The surface this nanobody covers is a patch of loops, flanked by strand residues and one face of a helix, on mitochondrial rRNA methyltransferase 2 from Agaricomycetes. It mixes hydrophobic side chains with acidic and neutral polar ones. All structures and binding effects described here are computed predictions, and nothing has been measured.

Target sequence: MPLCPSFPLRAPKSPSSSSWLSRQSRDPYVKQRLMYRSRSAFKLLELDAKYGGFLGKRDVRAVVDLGAAPGGWSQVSAGKLGLPNEPEEDAVADEGSGSALPHSQPKRTGRGKDRLVVAVDLLRMNPIPGVKILQGDMLAPQTSVRIKNLLTRPGNPEGKADVVLSDMAANMTGNRIADSENSLDICRAVFAFTKDHLRSAESVGRRRGGVLVLKHFAHPLMTEFRKEYLDPSFADVAYVKPDSSRSESNEGYWVCMGWKGLNPKPEHSES

Starting nanobody: DVQLVESGGGLVQPGGSLRLSCAASESISSSSAMAWYRQGPGEQRELVAVISRLFLTRYADSVKGRFTISRDNAKNMVYLLMSNLRPEDTAVYYCNRLNGGPWGQGTQVTVSS

Modelled complex:
């Protein structure tokens, strides 16, 4: 008979330590080695490492994290983008020197000033340094407008994201049919968001530019969704089950790179 | 303004179940997420569960696995099925749009032996 010679000392079992939203205020940084708010952060780190460091590319300036709470993927993204912005001495070397006002426009300078992570969830999230947080239904029209407004900046007049992340999954109810349909509806809605907001590979100028990372559960309907919507829309689509996922979980990810821009581009305001 | 009327509360023993209902005076099928909140004696109102228009759900950690939020857009109804109730679930429960107001009267849930 295996014996536990002592009870585990105070693993947080109280609502305060498991309650991500109401208890995370005033503590935006956990210990250095356990700084991520969620184990799912390691899944994104794994995906990024396996697929060419897509978050760390120099041309990646805007990341949208859909279904972000408690914020692990947003923390990873902010880190890869060098956010929060460094003090003046770190930002000076990478100024956008091609601007019309070469030395009087500090906003066009510095690496972090042009970079943004937008985190969206139904739940309120504690602040994450360098991340813009929205509470709302991320697939609602008014939320989509709010996201586009945050993304629309002098260096990004079309309000496009370079990477769209979704770690959203249907709640498992035990009804396999309903769970599959709900998961598919989420994937369809994220893809619709992607059509409106993801920067194309052509606009980036790189074959694998414009990246969608999309969580799903394995199912034949998901295979059909990939073939009908993802495969024709991206240069590369890879299925990944991260090593950090439980082996018995049906969860998987598609890493979709090289958005082809099948939707008409929004009309630009004249610049 | 959407008026929201909560019902279905009551006195239950620990381990019991209740189903709360929220009737909306106007359509809730548009782009609004709907939520249940609760407020215990002397406490701040806290989010318990939320459901998007596409039925994505989120729960407070204290109720995960015990509570289920659902919505019926055709009937303009939002529900909270509460199972395995505990004394700490004792509160007035309110329904609202996410980040909405004003608040209704709520429905009292009391869990005691």
């Amino acid at each position: 008979m295996p014996l536990c010679p002592s009870f585990p000392l105070r693993a947080p079992k109280s609502p305060s330590s498991s309650s991500w939203l109401s208890r995370q205020s005033r503590d935006p940084y956990v210990k250095q080695r356990l700084m991520y708010r969620s184990r799912s952060a390691f899944k994104l780190l794994e995906l990024d490492a396996k697929y060419g460091g897509f978050l760390g590319k120099r041309d990646v300036r805007a990341v949208v994290d859909l279904g972000a709470a408690p914020g692990g993927w947003s923390q990873v993204s902010a880190g890869k983008l060098g956010l929060p912005n460094e003090p003046e001495e770190d930002a000076v070397a990478d100024e956008g020197s091609g601007s019309a006002l070469p030395h009087s426009q500090p906003k066009r300078t510095g690496r972090g000033k042009d970079r943004l992570v937008v985190a969206v969830d139904l739940l309120r999230m504690n602040p994450i340094p360098g991340v813009k947080i929205l509470q709302g239904d991320m697939l609602a029209p008014q939320t989509s407008v709010r996201i586009k407004n945050l993304l629309t900046r002098p260096g990004n007049p079309e309000g496009k994201a370079d990477v769209v992340l979704s770690d959203m999954a249907a709640n498992m109810t035990g009804n396999r049919i309903a769970d599959s349909e709900n998961s598919l509806d989420i994937c369809r809605a994220v893809f619709a968001f992607t059509k409106d907001h993801l920067r194309s590979a052509e606009s980036v100028g790189r074959r694998r530019g414009g990246v969608l990372v999309l969580k799903h559960f394995a199912h034949p309907l998901m295979t059909e969704f990939r073939k009908e919507y993802l495969d024709p829309s991206f240069a590369d689509v890879a299925y990944v089950k991260p090593d950090s996922s439980r082996s018995e979980s049906n969860e998987g990810y598609w890493v979709c790179m090289g958005w082809k821009g099948l939707n008409p581009k929004p009309e630009h305001s004249e610049s | 303004d959407v008026q929201l009327v909560e019902s279905g509360g009551g006195l239950v023993q620990p381990g019991g179940s209740l189903r709360l209902s929220c009737a909306a005076s106007e359509s809730i099928s548009s782009s609004s997420a709907m939520a249940w909140y609760r407020q215990g004696p002397g406490e701040q109102r806290e989010l318990v569960a939320v459901i998007s228009r596409l039925f994505l759900t989120r729960y407070a950690d204290s109720v995960k696995g015990r509570f289920t939020i659902s919505r019926d857009n055709a009937k303009n109804m939002v529900y909270l099925l509460m199972s395995n109730l505990r004394p700490e679930d004792t509160a007035v429960y309110y329904c609202n749009r996410l980040n909405g107001g004003p608040w209704g009267q709520g429905t009292q849930v009391t869990v005691s032996s």

Residues are numbered sequentially along each chain, not by an antibody scheme. The starting binder meets the target through its CDR2 and CDR3 loops. Each trial makes one or more swaps in the parent, the best binder so far, and is compared with it.

Trial 1. In CDR2, Ser52 touches target Leu122, Leu54 touches target Leu139, and Leu56 lies against target Met168 and Ile186. What follows from Ser52→Lys, Leu54→Val and Leu56→Pro?

Result: Predicted affinity is much lower, and the parent stays. No reliable bound arrangement emerges. Proline may distort the loop, or lysine may crowd the interface, but the effects cannot be separated.

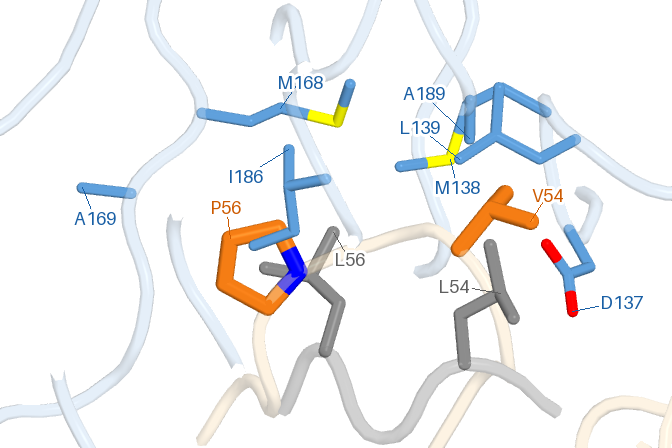
Leu54→Val and Leu56→Pro are overlaid on the parent's pose near target Leu139, Met168 and Ile186, with old side chains gray, new ones orange and target residues blue. Each close-up shows one of several predicted models, with close polar atoms joined by dashes; some don't hold up in repeat predictions, and the text doesn't count them.

Trial 2. Binder Arg58 forms a salt bridge with target Asp121 and rests on target Leu122 and Leu123. What does Arg58→Lys do?

Result: The modelled interaction gets far weaker, and the swap is dropped. The binder can no longer be placed with confidence. Lysine keeps the charge, so arginine's reach and flat, hydrogen-bonding guanidinium group probably matter.

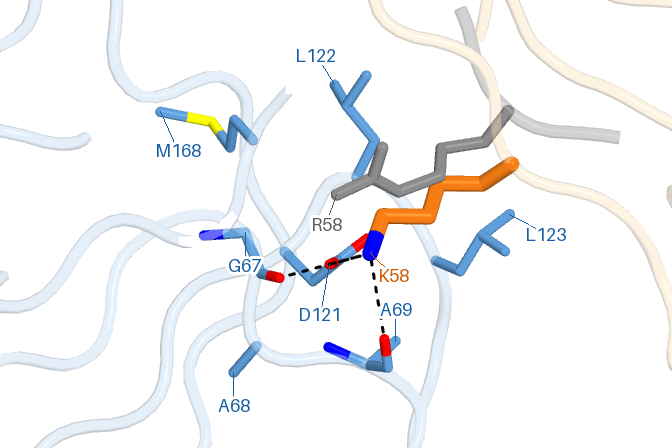
Arg58→Lys is shown beside target Asp121, Leu122 and Leu123.

Trial 3. How does Leu56→Phe fare, where the leucine contacts target Met168 and Ile186?

Result: It underperforms badly in silico, leaving the parent in place. With no dependable pose to inspect, one can only infer that the loop, in this sequence, does not accommodate the larger ring.

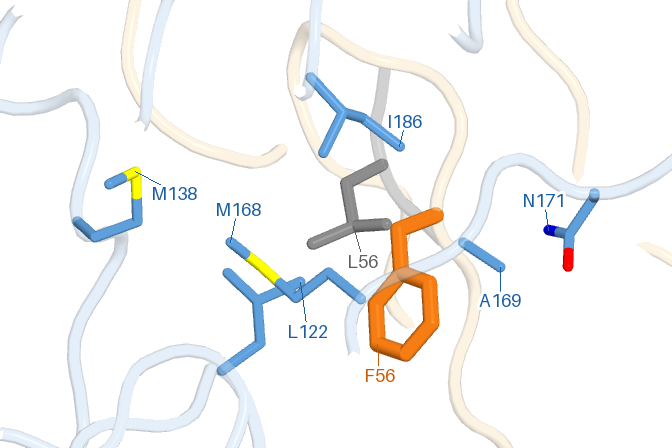
Leu56→Phe appears among target Leu122, Met168 and Ile186.

Trial 4. Tyr59, in CDR2, has no consistent contact with the target. What is the effect of Tyr59→Gln?

Result: The swap is predicted to diminish binding and is not kept. The binder's placement becomes uncertain, which the tyrosine's contacts do not explain.

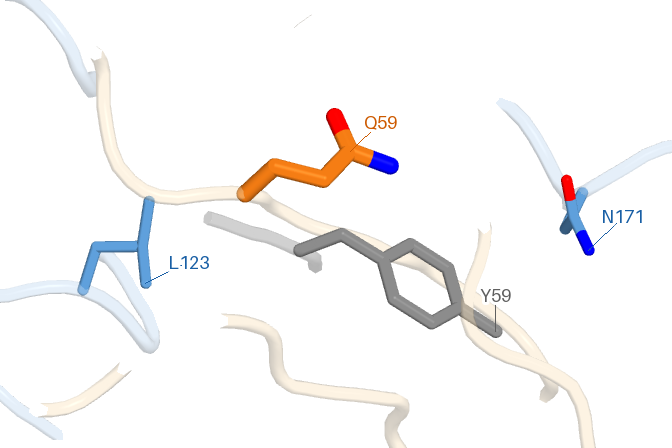
Tyr59→Gln is drawn with target Leu123 and Asn171.

Trial 5. Binder Ser52 and Leu54 touch target Leu122 and Leu139 respectively, while Tyr59 has no steady partner. What comes of Ser52→Asn, Leu54→Val and Tyr59→Val?

Result: Predicted affinity is higher, and this design becomes the parent. Asn52 hydrogen-bonds to target Asp137. Val54 keeps target Leu139 and also meets Asp185 and Ile186 on the target helix. Val59 grazes target Leu123, against which framework Leu47 now settles. The new bond and broader packing plausibly help, though this trial isolates no single swap.

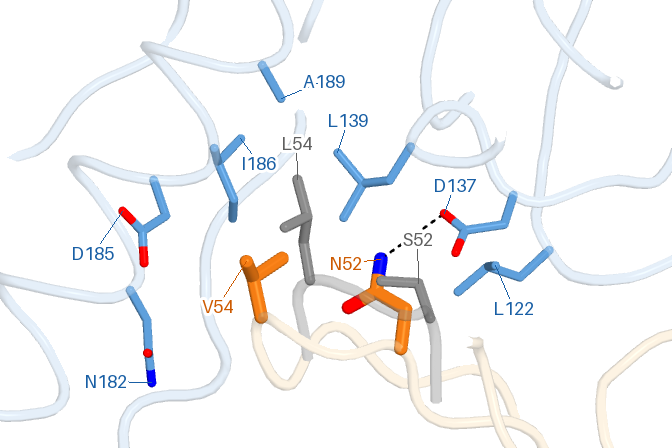
Leu54→Val and Ser52→Asn are shown with target Asp137, Leu139, Asp185 and Ile186.

Trial 6. In this parent, Leu56 lies against target Leu122 and Met168. What does Leu56→Phe do here?

Result: The modelled interaction gets stronger, and Phe56 is carried forward. The ring keeps both contacts and adds target Gly67 and Ile186, while binder Arg58 gains a hydrogen bond to the backbone of target Ala69. The same swap loses heavily in trial 3, so the swaps of trial 5 probably seat the loop in a way that makes room for it.

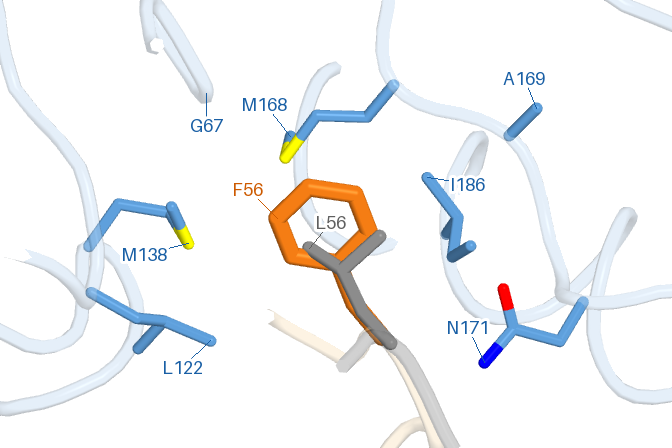
Leu56→Phe sits among target Gly67, Leu122, Met168 and Ile186.

Trial 7. CDR1's Ala33 touches target Asp137; in CDR2, Arg53 brushes target Leu139 and Phe55 rests on target Asn182. How do Ala33→Asn, Arg53→Leu and Phe55→Ser fare?

Result: Together they are predicted to diminish binding sharply and are discarded. No trustworthy complex emerges. Crowding at position 33 or lost positive charge near an acidic surface could be responsible.

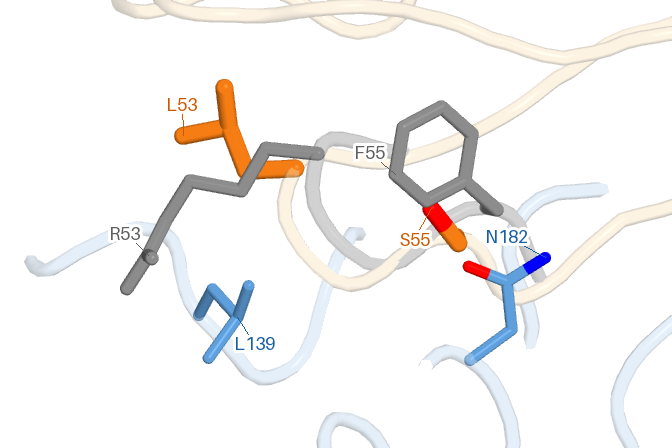
Phe55→Ser and Arg53→Leu appear with target Leu139 and Asn182.

Trial 8. Ser31, in CDR1, makes no lasting contact with the target. What follows from Ser31→Val?

Result: Predicted affinity is essentially unchanged, so the parent stays. Valine finds no partner either, which probably explains the tolerance. Neighbouring binder Ser32 gains a hydrogen bond to target Asp137, without evident benefit.

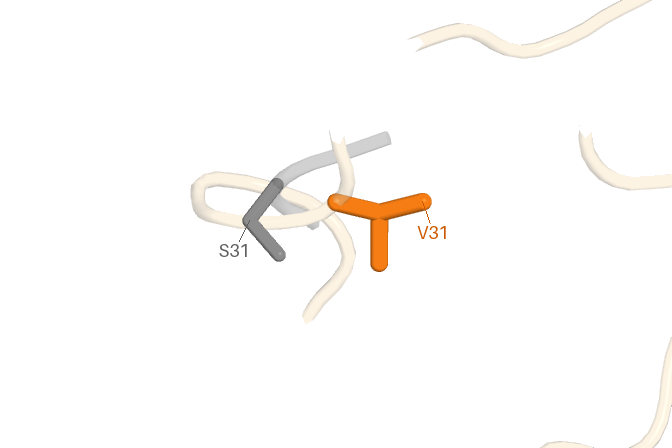
Ser31→Val is shown with no target residue near enough to draw.

Trial 9. Binder Arg53 grazes target Leu139, Phe55 meets target Asn182, and CDR3's Leu98 covers target Leu122 and Gly136. What do Arg53→Ser, Phe55→Ser and Leu98→Ser do?

Result: The variant underperforms in silico and is set aside. Ser53 only skims target Asp137, Ser55 still meets Asn182, and Ser98 loses steady contact, although binder Phe56 picks up target Met138. Losing the leucine's hydrophobic packing is a likely cause, but it is not isolated.

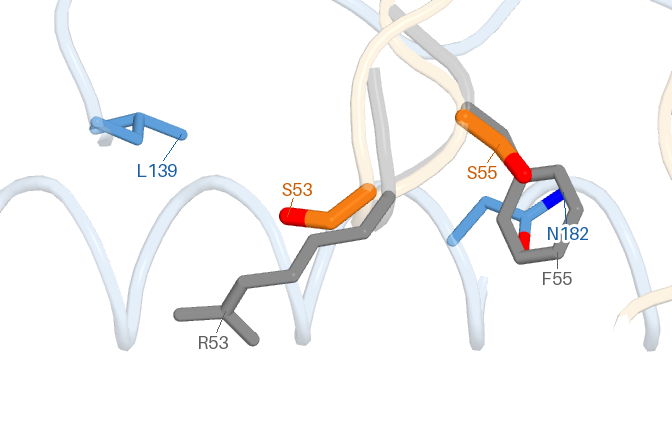
Phe55→Ser and Arg53→Ser are drawn beside target Leu139 and Asn182.

Trial 10. Binder Arg53 and Phe55 lie by target Leu139 and Asn182, and Phe56 nestles among target Gly67, Leu122, Met168 and Ile186. What comes of Arg53→Asn, Phe55→Tyr and Phe56→Lys?

Result: The modelled interaction gets much weaker, and none is kept. The bound position is unresolved. A charged lysine in the ring's hydrophobic pocket is the chief suspect, though the other swaps may contribute.

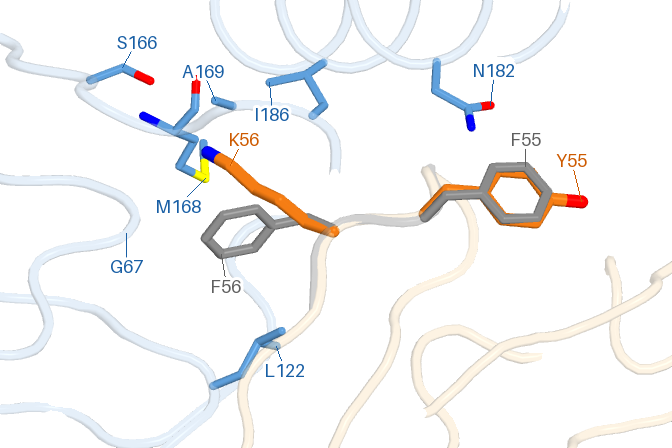
Phe56→Lys and Phe55→Tyr are overlaid on the parent's pose near target Leu122, Met168, Asn182 and Ile186.

Trial 11. Binder Asn52 and Thr57 hydrogen-bond to target Asp137 and Asn171 respectively, and Phe56 occupies the pocket by target Met168. How do Asn52→Tyr, Phe56→Glu and Thr57→His fare?

Result: Predicted affinity is far lower, and the parent stands. There is no convincing pose. The swaps may disrupt both hydrogen bonds while burying a charge, and their shares of the loss are unknown.

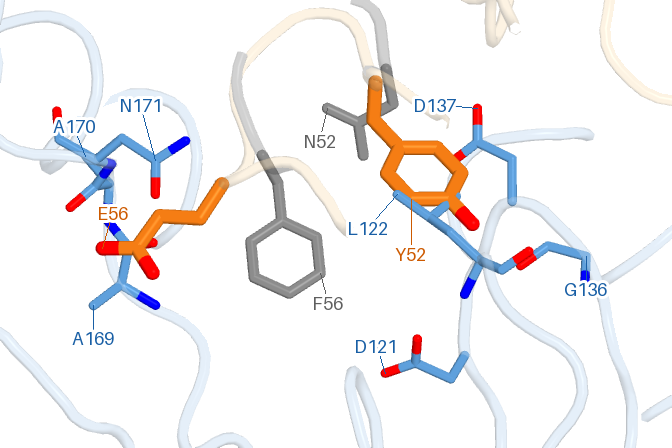
Phe56→Glu and Asn52→Tyr are overlaid on the parent's pose near target Asp121, Leu122, Asp137 and Asn171.

Trial 12. Binder Ala33 sits against target Asp137. What is the effect of Ala33→Asp?

Result: It underperforms by a wide margin in silico and is dropped. The complex cannot be modelled reliably. Two adjacent carboxylates would repel, and added bulk may also matter, as it may for Asn33 in trial 7.

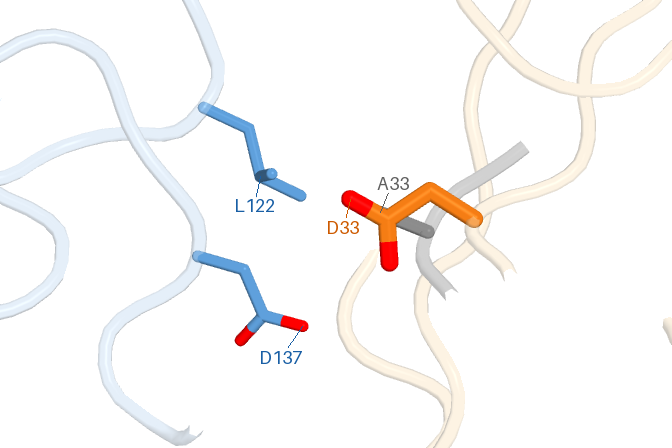
Ala33→Asp appears next to target Leu122 and Asp137.

Trial 13. Asn99, in CDR3, hydrogen-bonds to target Gln135. What does Asn99→Asp do?

Result: The modelled interaction holds about level, and the parent is retained. Asp99 has no steady target contact, suggesting that the lost bond contributes little.

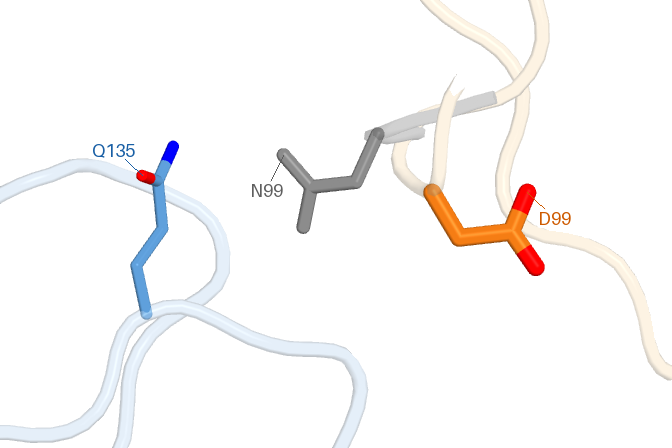
Asn99→Asp is shown with target Gln135.

Trial 14. Binder Phe55 leans on Asn182 of the target helix. What follows from Phe55→Lys?

Result: The swap is predicted to boost binding and joins the parent. Lysine leans on the same residue, so contacts alone do not explain the gain. Its charge may suit nearby acidic groups such as target Asp185, although no salt bridge appears.

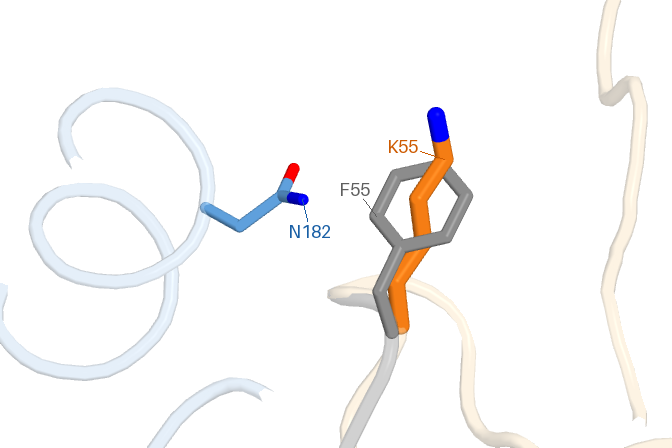
Phe55→Lys is drawn beside target Asn182.

Trial 15. Binder Phe56 contacts target Gly67, Leu122, Met168 and Ile186. How does Phe56→Leu fare?

Result: Predicted affinity is lower, so Phe56 stays. Leucine keeps the hydrophobic partners but misses Gly67, and binder Arg58 loses its bond to the backbone of target Ala69. This mirrors trial 6 and suggests that, in this parent, the ring both fills the pocket and helps position the arginine.

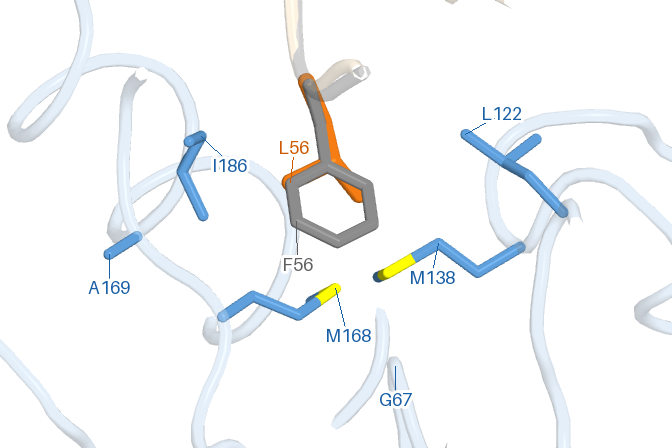
Phe56→Leu appears among target Gly67, Leu122, Met168 and Ile186.

Trial 16. Binder Ser32 skims target Asp137, Phe56 fills the pocket by target Met168, and Thr57 hydrogen-bonds to target Asn171. What comes of Ser32→Gly, Phe56→Leu and Thr57→Val?

Result: The modelled interaction gets weaker, and the parent is unchanged. Gly32 still skims Asp137, Leu56 reaches only target Leu122 and Met168, and Val57, lacking a hydroxyl, merely brushes Asn171. Binder Val54 loses target Ile186, and Arg58 loses its bond to target Ala69. Given trial 15, Leu56 could account for the decline, leaving the other swaps' cost uncertain.

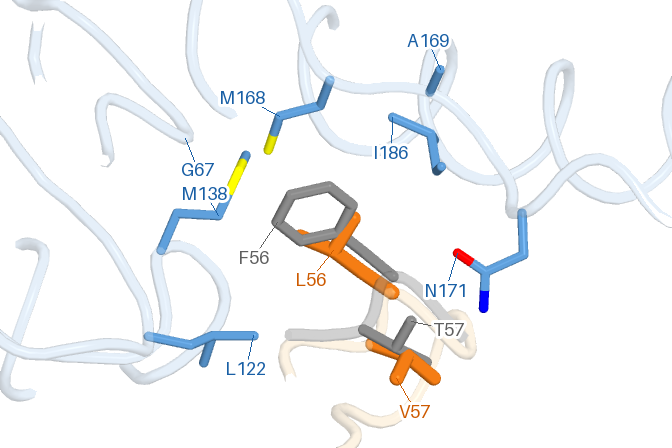
Phe56→Leu and Thr57→Val are shown with target Leu122, Met168, Asn171 and Ile186.

Trial 17. Binder Asn52 touches target Leu122 and Asp137, hydrogen-bonding to the latter. What does Asn52→Ser do?

Result: It is predicted to diminish binding greatly, so Asn52 remains. Serine keeps only Leu122. The backbone of binder Arg53 bonds to Asp137 instead, as in the starting design, and Val54 loses target Asp185. Asparagine's longer reach probably secures Asp137 while holding the loop against the helix.

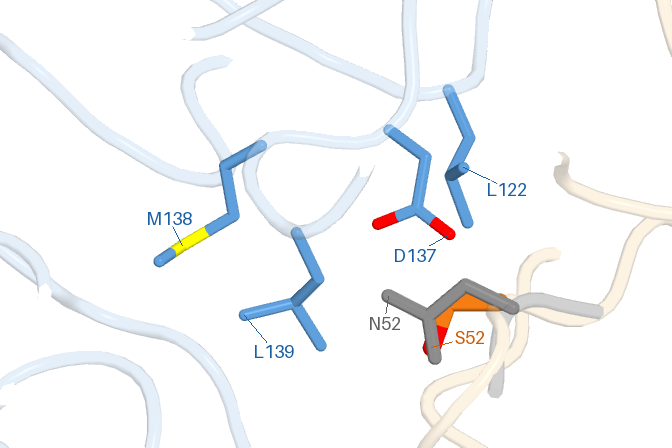
Asn52→Ser is drawn with target Leu122, Asp137 and Leu139.

The best design is the parent established in trial 14, carrying Ser52→Asn, Leu54→Val, Phe55→Lys, Leu56→Phe and Tyr59→Val. Its predicted affinity is far higher than the starting nanobody's, and its interface is modelled with confidence.

Final nanobody: DVQLVESGGGLVQPGGSLRLSCAASESISSSSAMAWYRQGPGEQRELVAVINRVKFTRVADSVKGRFTISRDNAKNMVYLLMSNLRPEDTAVYYCNRLNGGPWGQGTQVTVSS

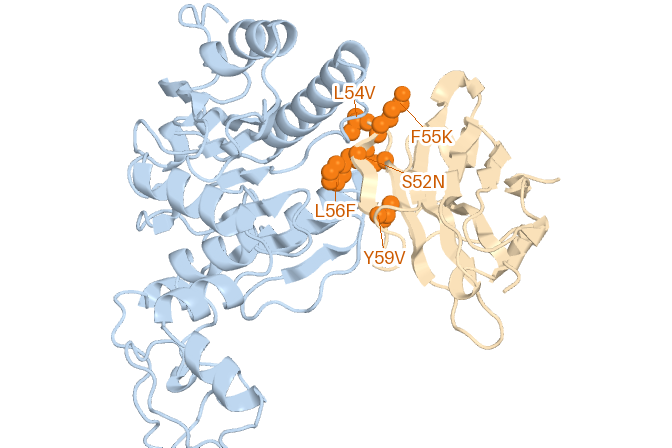
The whole final complex shows the target in pale blue and the binder in pale orange, with side chains that differ from the start as orange spheres.

Against this target, the predictions favor an interface carried by CDR2. The clearest preferences are asparagine at binder position 52, hydrogen-bonding to target Asp137, and arginine at 58, pairing with target Asp121 and bonding to the backbone of target Gly67 and Ala69. Phenylalanine at 56 suits the pocket formed by target Gly67, Leu122, Met168 and Ile186, but its advantage appears only with binder Asn52, Val54 and Val59 present. Along the target helix, lysine is favored over phenylalanine at 55, and a compact valine fits at 54, though it is never tested alone.

Around this core, the favored design keeps a small alanine at 33, a hydrogen-bonding threonine at 57, and hydrophobic Leu47, Val50 and Leu98 over target Leu122 and Leu123. Binder positions 31 and 99 tolerate the swaps tried. The predictions argue against aspartate at 33, serine at 52, lysine at 58 and, in the starting sequence, glutamine at 59. Less firmly, because the evidence comes from combined swaps, they also discourage proline or a charged side chain at 56 and a small polar one at 98.